Antibody variants against ribosomal protein eL27

We start with an antibody Fv whose heavy domain, VH, rests on a hydrophobic patch of its target, while the light domain, VL, leans against a neighbouring loop. The target is eL27, a protein of the large ribosomal subunit, from jawed vertebrates. Every structure here, and every gain, loss or tie, is computed rather than measured.

Target: MGKFMKPGKVVLVLAGRYAGRKGVIVKNIDDGTSDRPYSHALVAGIDRYPRKVTARMGKKKVAKRSKIKSFVKVYNYNHLMPTRYSVDIPLDKTVVNKDVFRDPALKRKARREAKVKFEERYKTGKNKWFFQKLRL

Starting design: VH: QVQLVQSGAEVKKPGSSVKVSCKASGGIFLLSYIHWVRQAPGQGLEWIGRILPLFDSTNYNQKFKGRATITADKSTSTAYMELSSLRSEDTAVYYCARLDTRGFGIFAYWGQGTLVTVSS VL: QIQLTQSPSSLSASVGDRVTITCSASSSVNYVYWYQQKPGKAPKAWIYYTKNLASGVPSRFSGSGSGTDYTLTISSLQPEDFATYYCQQNKSLPYTFGGGTKVEIK

Here is the predicted structure of the unmutated complex.
């Protein structure tokens, strides 16, 4: 089960608040820990997807529609489905890590790091499937 | 509340096929694996396979040698398990099951079971 | 695939007895699940991650073990505990169950 859950892998969230959303594995923990004996992973994902933009839109409208709301959360592997896709979005792991859940301010900073990096990637036009909302 | 309701009991001859249905309610059908587990009379539990309906992603126990086919119908929120080339040893109660919703990975929701009897 | 061997296959016990059921895996697993099944009924989730009781499971039940060897213990058997108990692994596909341990009234 753990051979598919590597950093950069795009996953589908299967349950919880963000069910149906896509995320990326930031760190996988295949053998568990003392407080989480099951396989789990830190996921950074998209809560609110960007809206489609066209060449005809003005600069202000494009900026508004390109905004992304992100999340960071630890998931049991049973709540994740690995996809065939991977992304190479460079999240700063000193900011986005498991320790952020101890402090709301650190968690907000981690979400902001993910938001910034996802928005930058979206604007390049790369990884289009990751930024498309799945219809459920 | 998650519920799984299965089709009724069936009597089949050797060499034929059976298709058991499992209608799911509660939760999000597309994002929930439906598993199939069987139990021969007086015997233990045997995992057959599973499907994730969103992508029709399946995994099968190799024991069934391609005889088992698991499908899903999104419009009716129903999963199916078809077993072909039936033998008398395929006589069993067939269950569909789902994992708990909290991520523990234990089968918390089971259908009522479908008895399939294979006899000449 | 990982095979689970339960012991004993059946046992007879009296109300109030301490009962221990074992589950031995053919290779190391991180934890096991336990299910209770009564005749004519689907299995019920009983213990997850070796030692955690599912909702509604009485505190007289406990689980322990690591690696290949796992146990389910009933500290003081009650009439409603007469059932068959199965262990299960999900470390690798196919998922597998133990052969079951039938607990009968003496």
């Amino acid at each position: 089960m753990g051979k598919f859950m590597k950093p950069g892998k795009v996953v589908l969230v299967l349950a919880g608040r963000y069910a149906g959303r896509k995320g990326v594995i930031v760190k996988n923990i295949d053998d568990g820990t003392s407080d989480r004996p099951y396989s789990h992973a830190l996921v950074a994902g998209i809560d609110r997807y960007p809206r489609k933009v066209t060449a005809r839109m003005g600069k202000k409208k494009v900026a508004k529609r390109s905004k992304i709301k992100s999340f960071v959360k630890v998931y049991n592997y049973n709540h994740l489905m690995p996809t065939r896709y991977s992304v190479d979005i460079p999240l700063d792991k000193t900011v986005v890590n498991k320790d952020v859940f101890r402090d709301p301010a650190l968690k907000r900073k981690a979400r902001r790091e993910a938001k910034v990096k996802f928005e930058e990637r979206y604007k390049t036009g790369k990884n289009k499937w990751f930024f498309q909302k799945l219809r459920l | 509340q998650v519920q799984l309701v299965q089709s009724g009991a069936e009597v089949k001859k050797p060499g034929s096929s059976v298709k058991v249905s499992c209608k799911a309610s509660g939760g999000i059908f597309l994002l929930s694996y439906i598993h199939w587990v069987r139990q021969a009379p007086g015997q233990g539990l045997e995992w057959i396979g599973r499907i994730l309906p969103l992508f029709d992603s399946t995994n099968y126990n190799q024991k069934f040698k391609g005889r088992a086919t698991i499908t899903a119908d999104k419009s009716t929120s129903t999963a199916y398990m078809e077993l072909s080339s039936l033998r008398s040893e395929d006589t069993a109660v067939y269950y569909c099951a789902r994992l708990d919703t909290r991520g523990f990975g234990i089968f918390a929701y089971w259908g009522q079971g479908t008895l399939v009897t294979v006899s000449s | 695939q990982i095979q689970l061997t339960q012991s004993p296959s059946s046992l007879s016990a009296s109300v109030g007895d301490r009962v221990t059921i074992t589950c031995s895996a053919s290779s190391s697993v991180n934890y096991v699940y336990w299910y209770q099944q009564k005749p004519g009924k689907a299995p019920k989730a009983w213990i997850y991650y070796t030692k955690n009781l599912a909702s509604g499971v009485p505190s007289r039940f406990s689980g322990s073990g690591s690696g290949t060897d796992y146990t389910l213990t009933i500290s003081s058997l009650q009439p409603e505990d007469f059932a068959t108990y199965y262990c299960q692994q999900n470390k690798s596909l196919p998922y597998t169950f133990g052969g079951g341990t039938k607990v009968e009234i003496k």

Numbering runs sequentially along each chain, and antibody residues always carry VH or VL. Target L12, L14, M81 and L136 form the patch, which the first two VH loops cover. The third VH loop hydrogen-bonds to target N76 and H79, and two VL tyrosines meet target Y38.

1. Our first design combines VH L31R + VH S57T + VL Y49F. VH L31 sits among target L12, L14, A19, G20 and L136, VH S57 grazes M81, and VL Y49 lies against P37 and Y38 while hydrogen-bonding to N76. The design is predicted to bind far more weakly than the start, and it yields no reliable pose. A charge in the hydrophobic patch or the missing hydroxyl could be responsible, but we cannot separate the swaps.

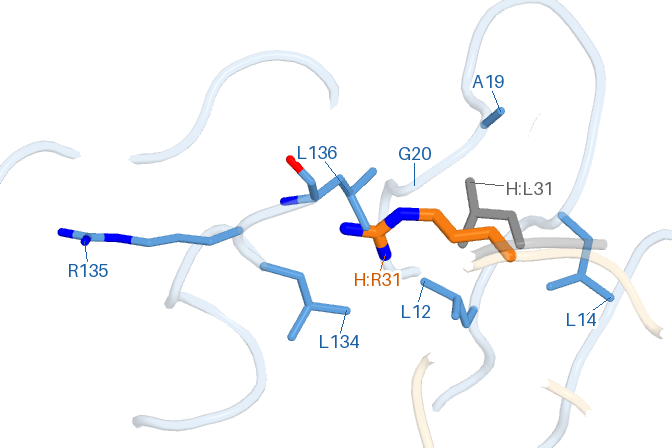
VH L31R is overlaid on the earlier pose near target L12, L14 and L136, with the old side chain gray, the new one orange and target residues blue. These views use one predicted model apiece and draw its polar contacts as dashes; some don't hold up in repeat predictions, and the text doesn't count them.

2. Next comes VH F55I, in the second VH loop, where the ring touches target L12 and M81. Predicted binding is weaker than for the start. No pose is dependable, so we can only infer that the shorter side chain covers less of the patch.

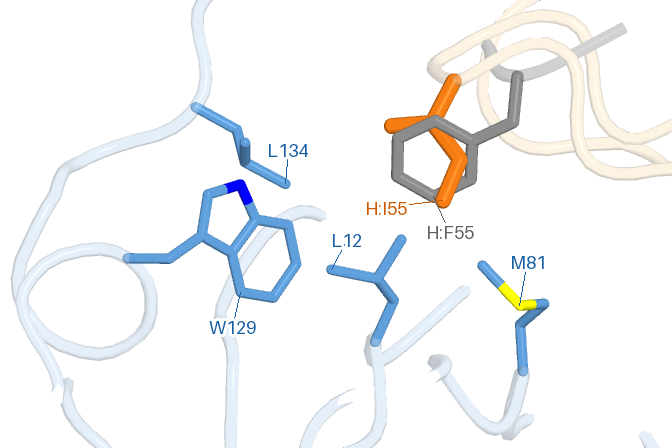
VH F55I is shown with target L12 and M81.

3. VH L31W puts tryptophan in place of the first-loop leucine nestled among target L12, L14 and L136. This design is predicted to bind much more weakly. Its placement is uncertain, but the double ring may be too bulky for the space.

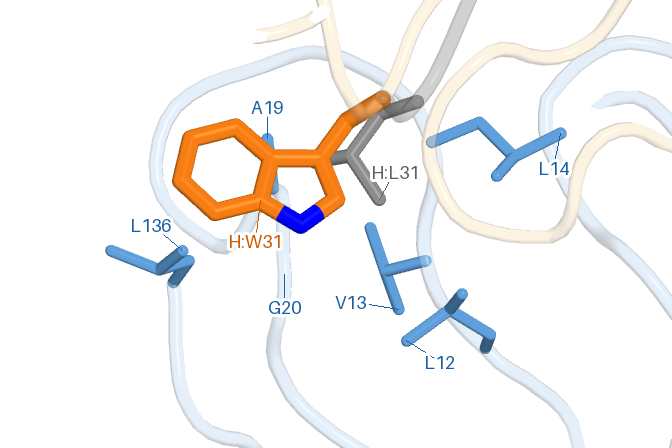
VH L31W appears among target L12, L14 and L136.

4. VH L52Y changes a second-loop leucine that rests on target L14 and M81. Predicted binding falls sharply. With no trustworthy structure, we can only suppose that a large ring with a polar tip fits poorly here.

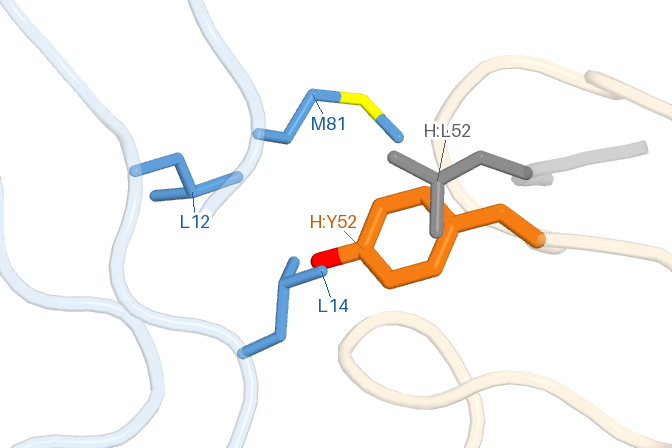
VH L52Y is drawn beside target L14 and M81.

5. With VH L31Q, glutamine replaces the leucine facing target L12, L14 and L136. The design is predicted to bind far more weakly than the start. It settles into no clear pose; an amide would probably give up water here without finding good hydrogen-bond partners.

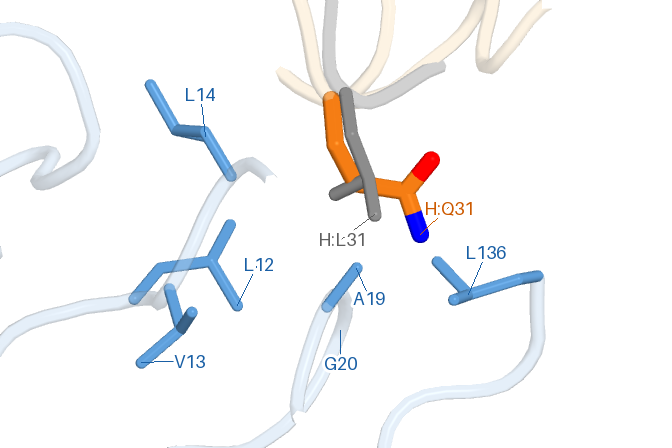
VH L31Q is overlaid on the earlier pose near target L12, L14 and L136.

6. VH L52V shortens the leucine that spans target L14 and M81. We see a large drop in predicted binding. The pose is unresolved, but valine plausibly lacks the reach, even though it is hydrophobic.

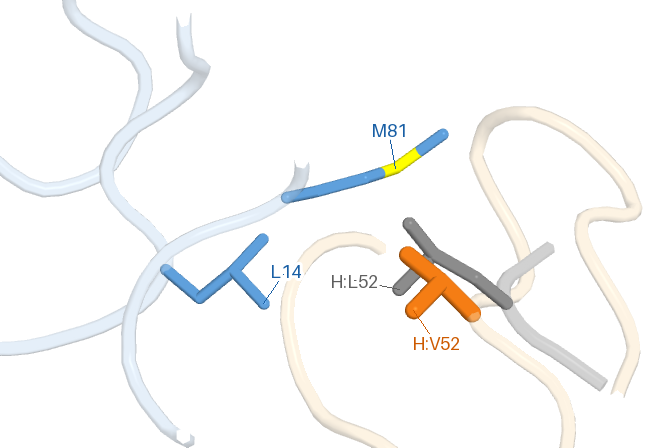
VH L52V is shown with target L14 and M81.

7. VH L31V makes the same trim at the leucine among target L12, L14 and L136. It is predicted to bind more weakly, though the loss is smaller than with tryptophan or glutamine. Again there is no firm pose. Valine may offer suitable chemistry while filling too little space.

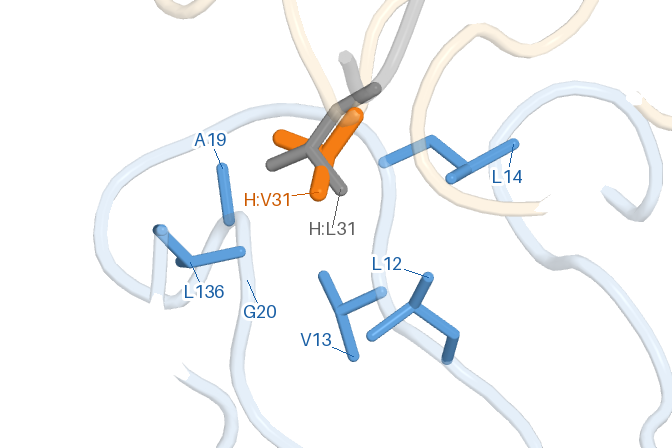
VH L31V appears with target L12, A19 and L136.

8. Now consider VH F55I + VH R102Q + VH G103Y. The phenylalanine touches target L12 and M81; in the third loop, the arginine brushes H79 and the glycine backbone hydrogen-bonds to N76 and H79. The combination is predicted to bind more weakly than the start. No reliable pose emerges, and since VH F55I is unfavorable alone, we learn little about the other two swaps.

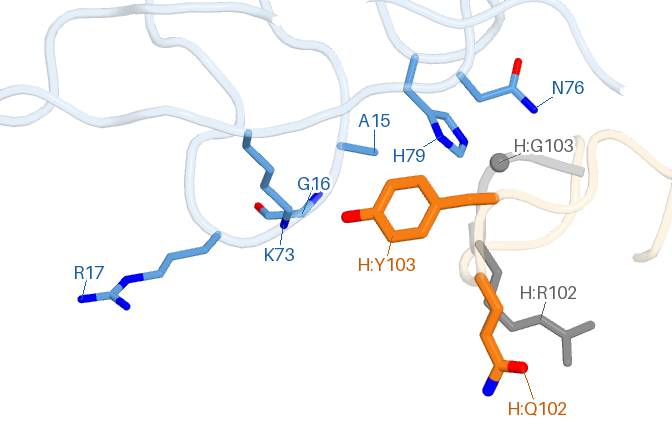
VH R102Q + VH G103Y are drawn near target G16, N76 and H79.

9. VL Y95R changes a tyrosine in the third VL loop that has no steady contact with the target. Predicted binding is essentially unchanged, and the start remains the best design so far. The arginine only skims target N78, probably too lightly to matter.

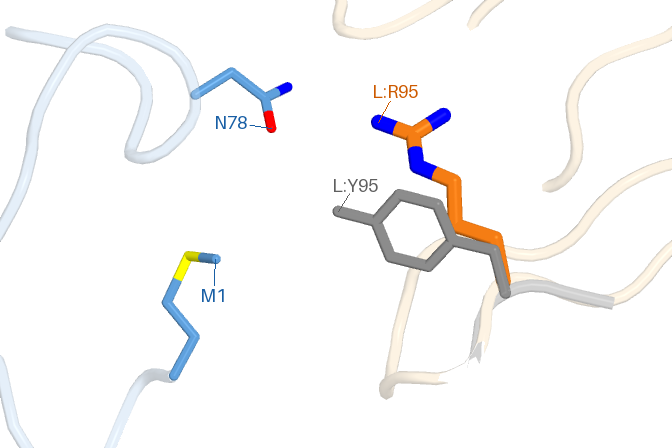
VL Y95R is shown with target M1 and N78.

10. VL Y31S removes a ring in the first VL loop that lies against target Y38. This design is predicted to bind far more tightly and becomes the best design so far, so we carry the swap forward. The serine touches target P37 and hydrogen-bonds to its backbone. Next door, VL N30 gains a hydrogen bond to the target D30 backbone and contacts with D31 and Y38. Meanwhile VH L31 loses target L14, and VH G103 loses its bonds to N76 and H79. The smaller residue seems to let the VL loop settle closer, outweighing those losses.

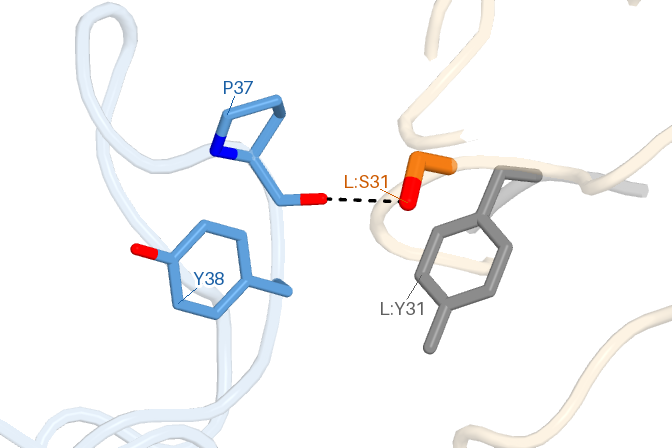
VL Y31S appears beside target P37 and Y38.

11. On that background, VH D100L replaces a third-loop aspartate in glancing contact with target H79. It is predicted to bind more weakly than the best design so far. Leucine makes the same faint contact, so the contacts do not explain the loss.

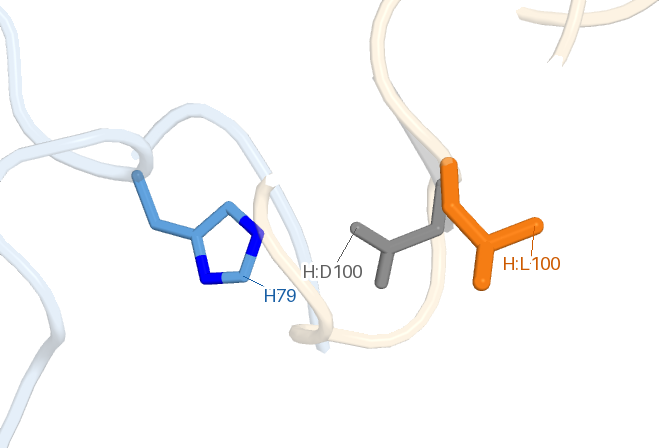
VH D100L is drawn with target H79.

12. VH L52M gives a flexible, unbranched side chain to the position touching target L14 and M81. Predicted binding weakens. Methionine keeps M81 but loses L14. Taken with tyrosine and valine, this suggests that leucine's particular shape matters here.

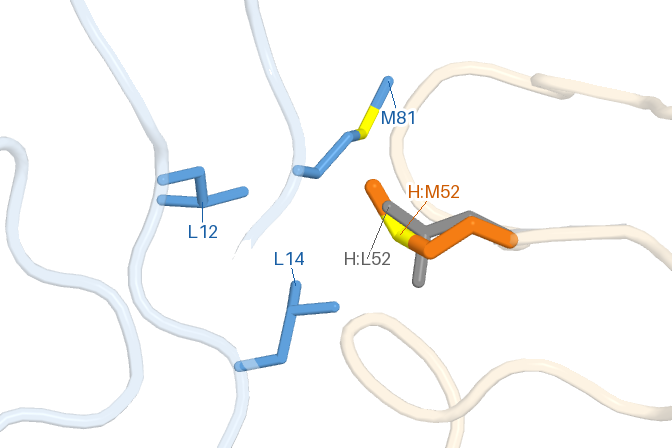
VH L52M is shown near target L14 and M81.

13. VH F55E puts an acid where the ring meets target L12 and M81. The design is predicted to bind much more weakly. Glutamate keeps only M81, and VL S31 also stops resting against target P37. The likely costs are reduced coverage, as we inferred for isoleucine, and a charge against a nonpolar surface.

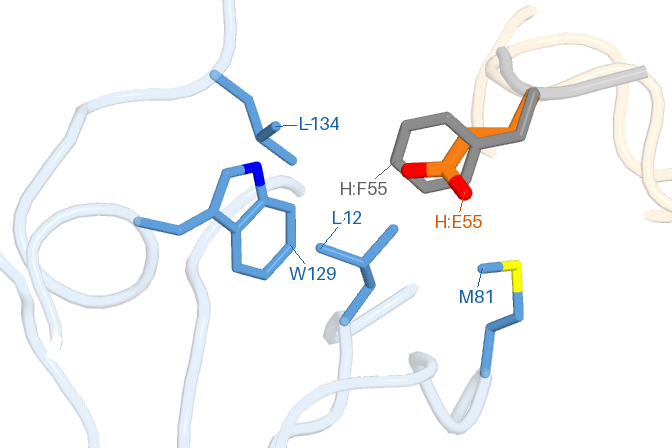
VH F55E appears with target L12, M81 and W129.

14. We return to VL Y95R, whose tyrosine, in the best design so far, hydrogen-bonds to target N78. This time the swap is predicted to weaken binding. Arginine also bonds to N78, so the contacts give no clear explanation. Perhaps, now that the position is engaged, a flexible charged side chain costs more to hold in place.

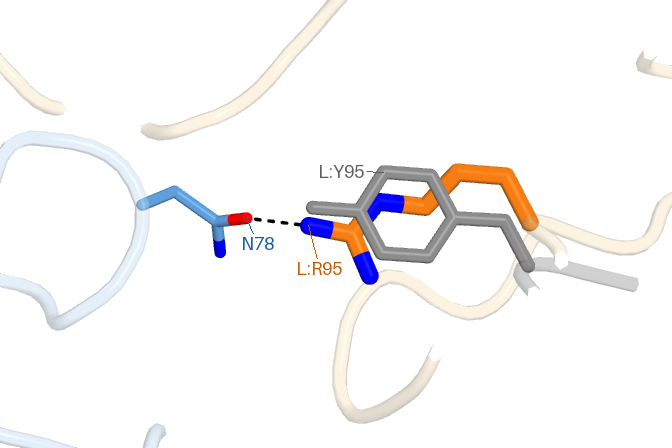
VL Y95R is drawn beside target N78.

15. VH L31I moves the branch point of the leucine that now touches target L12, A19, G20 and L136. The design is predicted to bind more tightly, and we keep this swap alongside VL Y31S. Isoleucine retains all those neighbours except G20, and VH F55 gains target W129. It may fit better because it keeps leucine's volume and hydrophobicity in a different shape, which no other replacement here does.

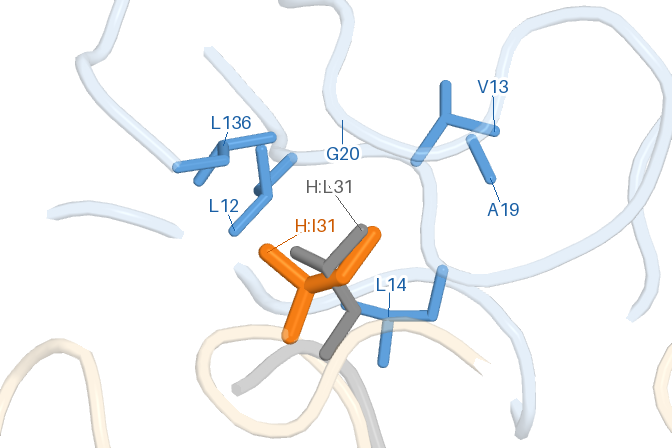
VH L31I is shown among target L12, A19 and L136.

16. Here we combine VH Y33F + VH G105S + VL N30G. The first-loop tyrosine touches target L14, and the third-loop glycine backbone hydrogen-bonds to H79. The asparagine now contacts target D31, P37 and Y38 and bonds to S39. The design is predicted to bind more tightly than the best design so far, and all three swaps stay. VH F33 reaches target M81 as well as L14. VH S105 keeps the backbone bond, presses against H79 and adds a hydrogen bond to N78, while VL G30 merely brushes P37. Packing is lost between VH F55 and target W129, VH L99 and N78, and VL S31 and P37. The new VH contacts may outweigh these losses, but no single swap can take the credit.

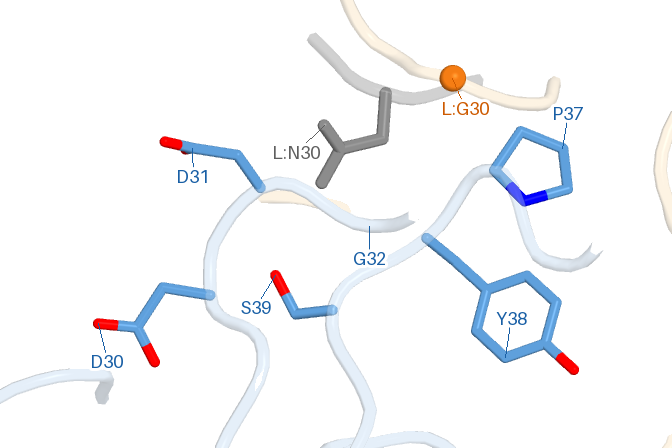
VL N30G appears with target D31, P37, Y38 and S39.

The best design overall carries VH L31I + VH Y33F + VH G105S + VL N30G + VL Y31S. It has a confidently modelled interface and is predicted to bind far more tightly than the start.

Final design: VH: QVQLVQSGAEVKKPGSSVKVSCKASGGIFLISFIHWVRQAPGQGLEWIGRILPLFDSTNYNQKFKGRATITADKSTSTAYMELSSLRSEDTAVYYCARLDTRGFSIFAYWGQGTLVTVSS VL: QIQLTQSPSSLSASVGDRVTITCSASSSVGSVYWYQQKPGKAPKAWIYYTKNLASGVPSRFSGSGSGTDYTLTISSLQPEDFATYYCQQNKSLPYTFGGGTKVEIK

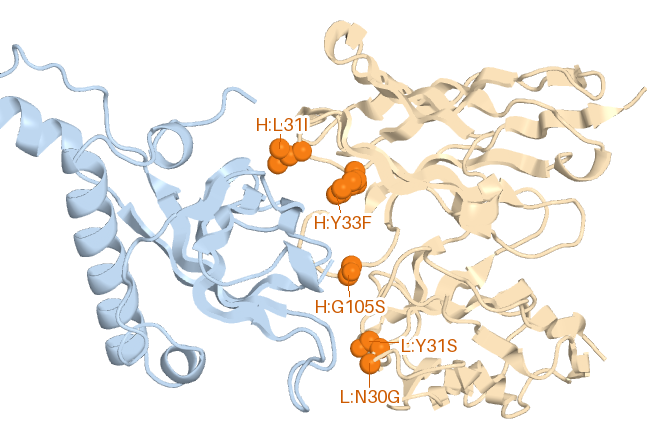
The whole final complex shows the target in pale blue, the antibody in pale orange and the side chains that differ from the start as orange spheres.

So what does this target want? On its hydrophobic patch, the predictions favor closely sized nonpolar side chains: isoleucine at VH 31 against L12, A19 and L136, and leucine at VH 52 and phenylalanine at VH 55 against M81. VH F33 covers L14 and M81, while VH I28, L30 and L54 gather around target L136.

At target N76, N78 and H79, the favored design offers hydrogen-bond partners, including VL Y49, VL N90, VL Y95, VH S105 and the VH G103 backbone. Near target P37, the predictions prefer a small polar serine at VL 31, while VH F33, VH S105 and VL G30 are supported only as a set. They argue against polar, oversized or shortened side chains on the hydrophobic patch, a tyrosine at VL 31, leucine at VH 100, and arginine at VL 95 once that position engages target N78.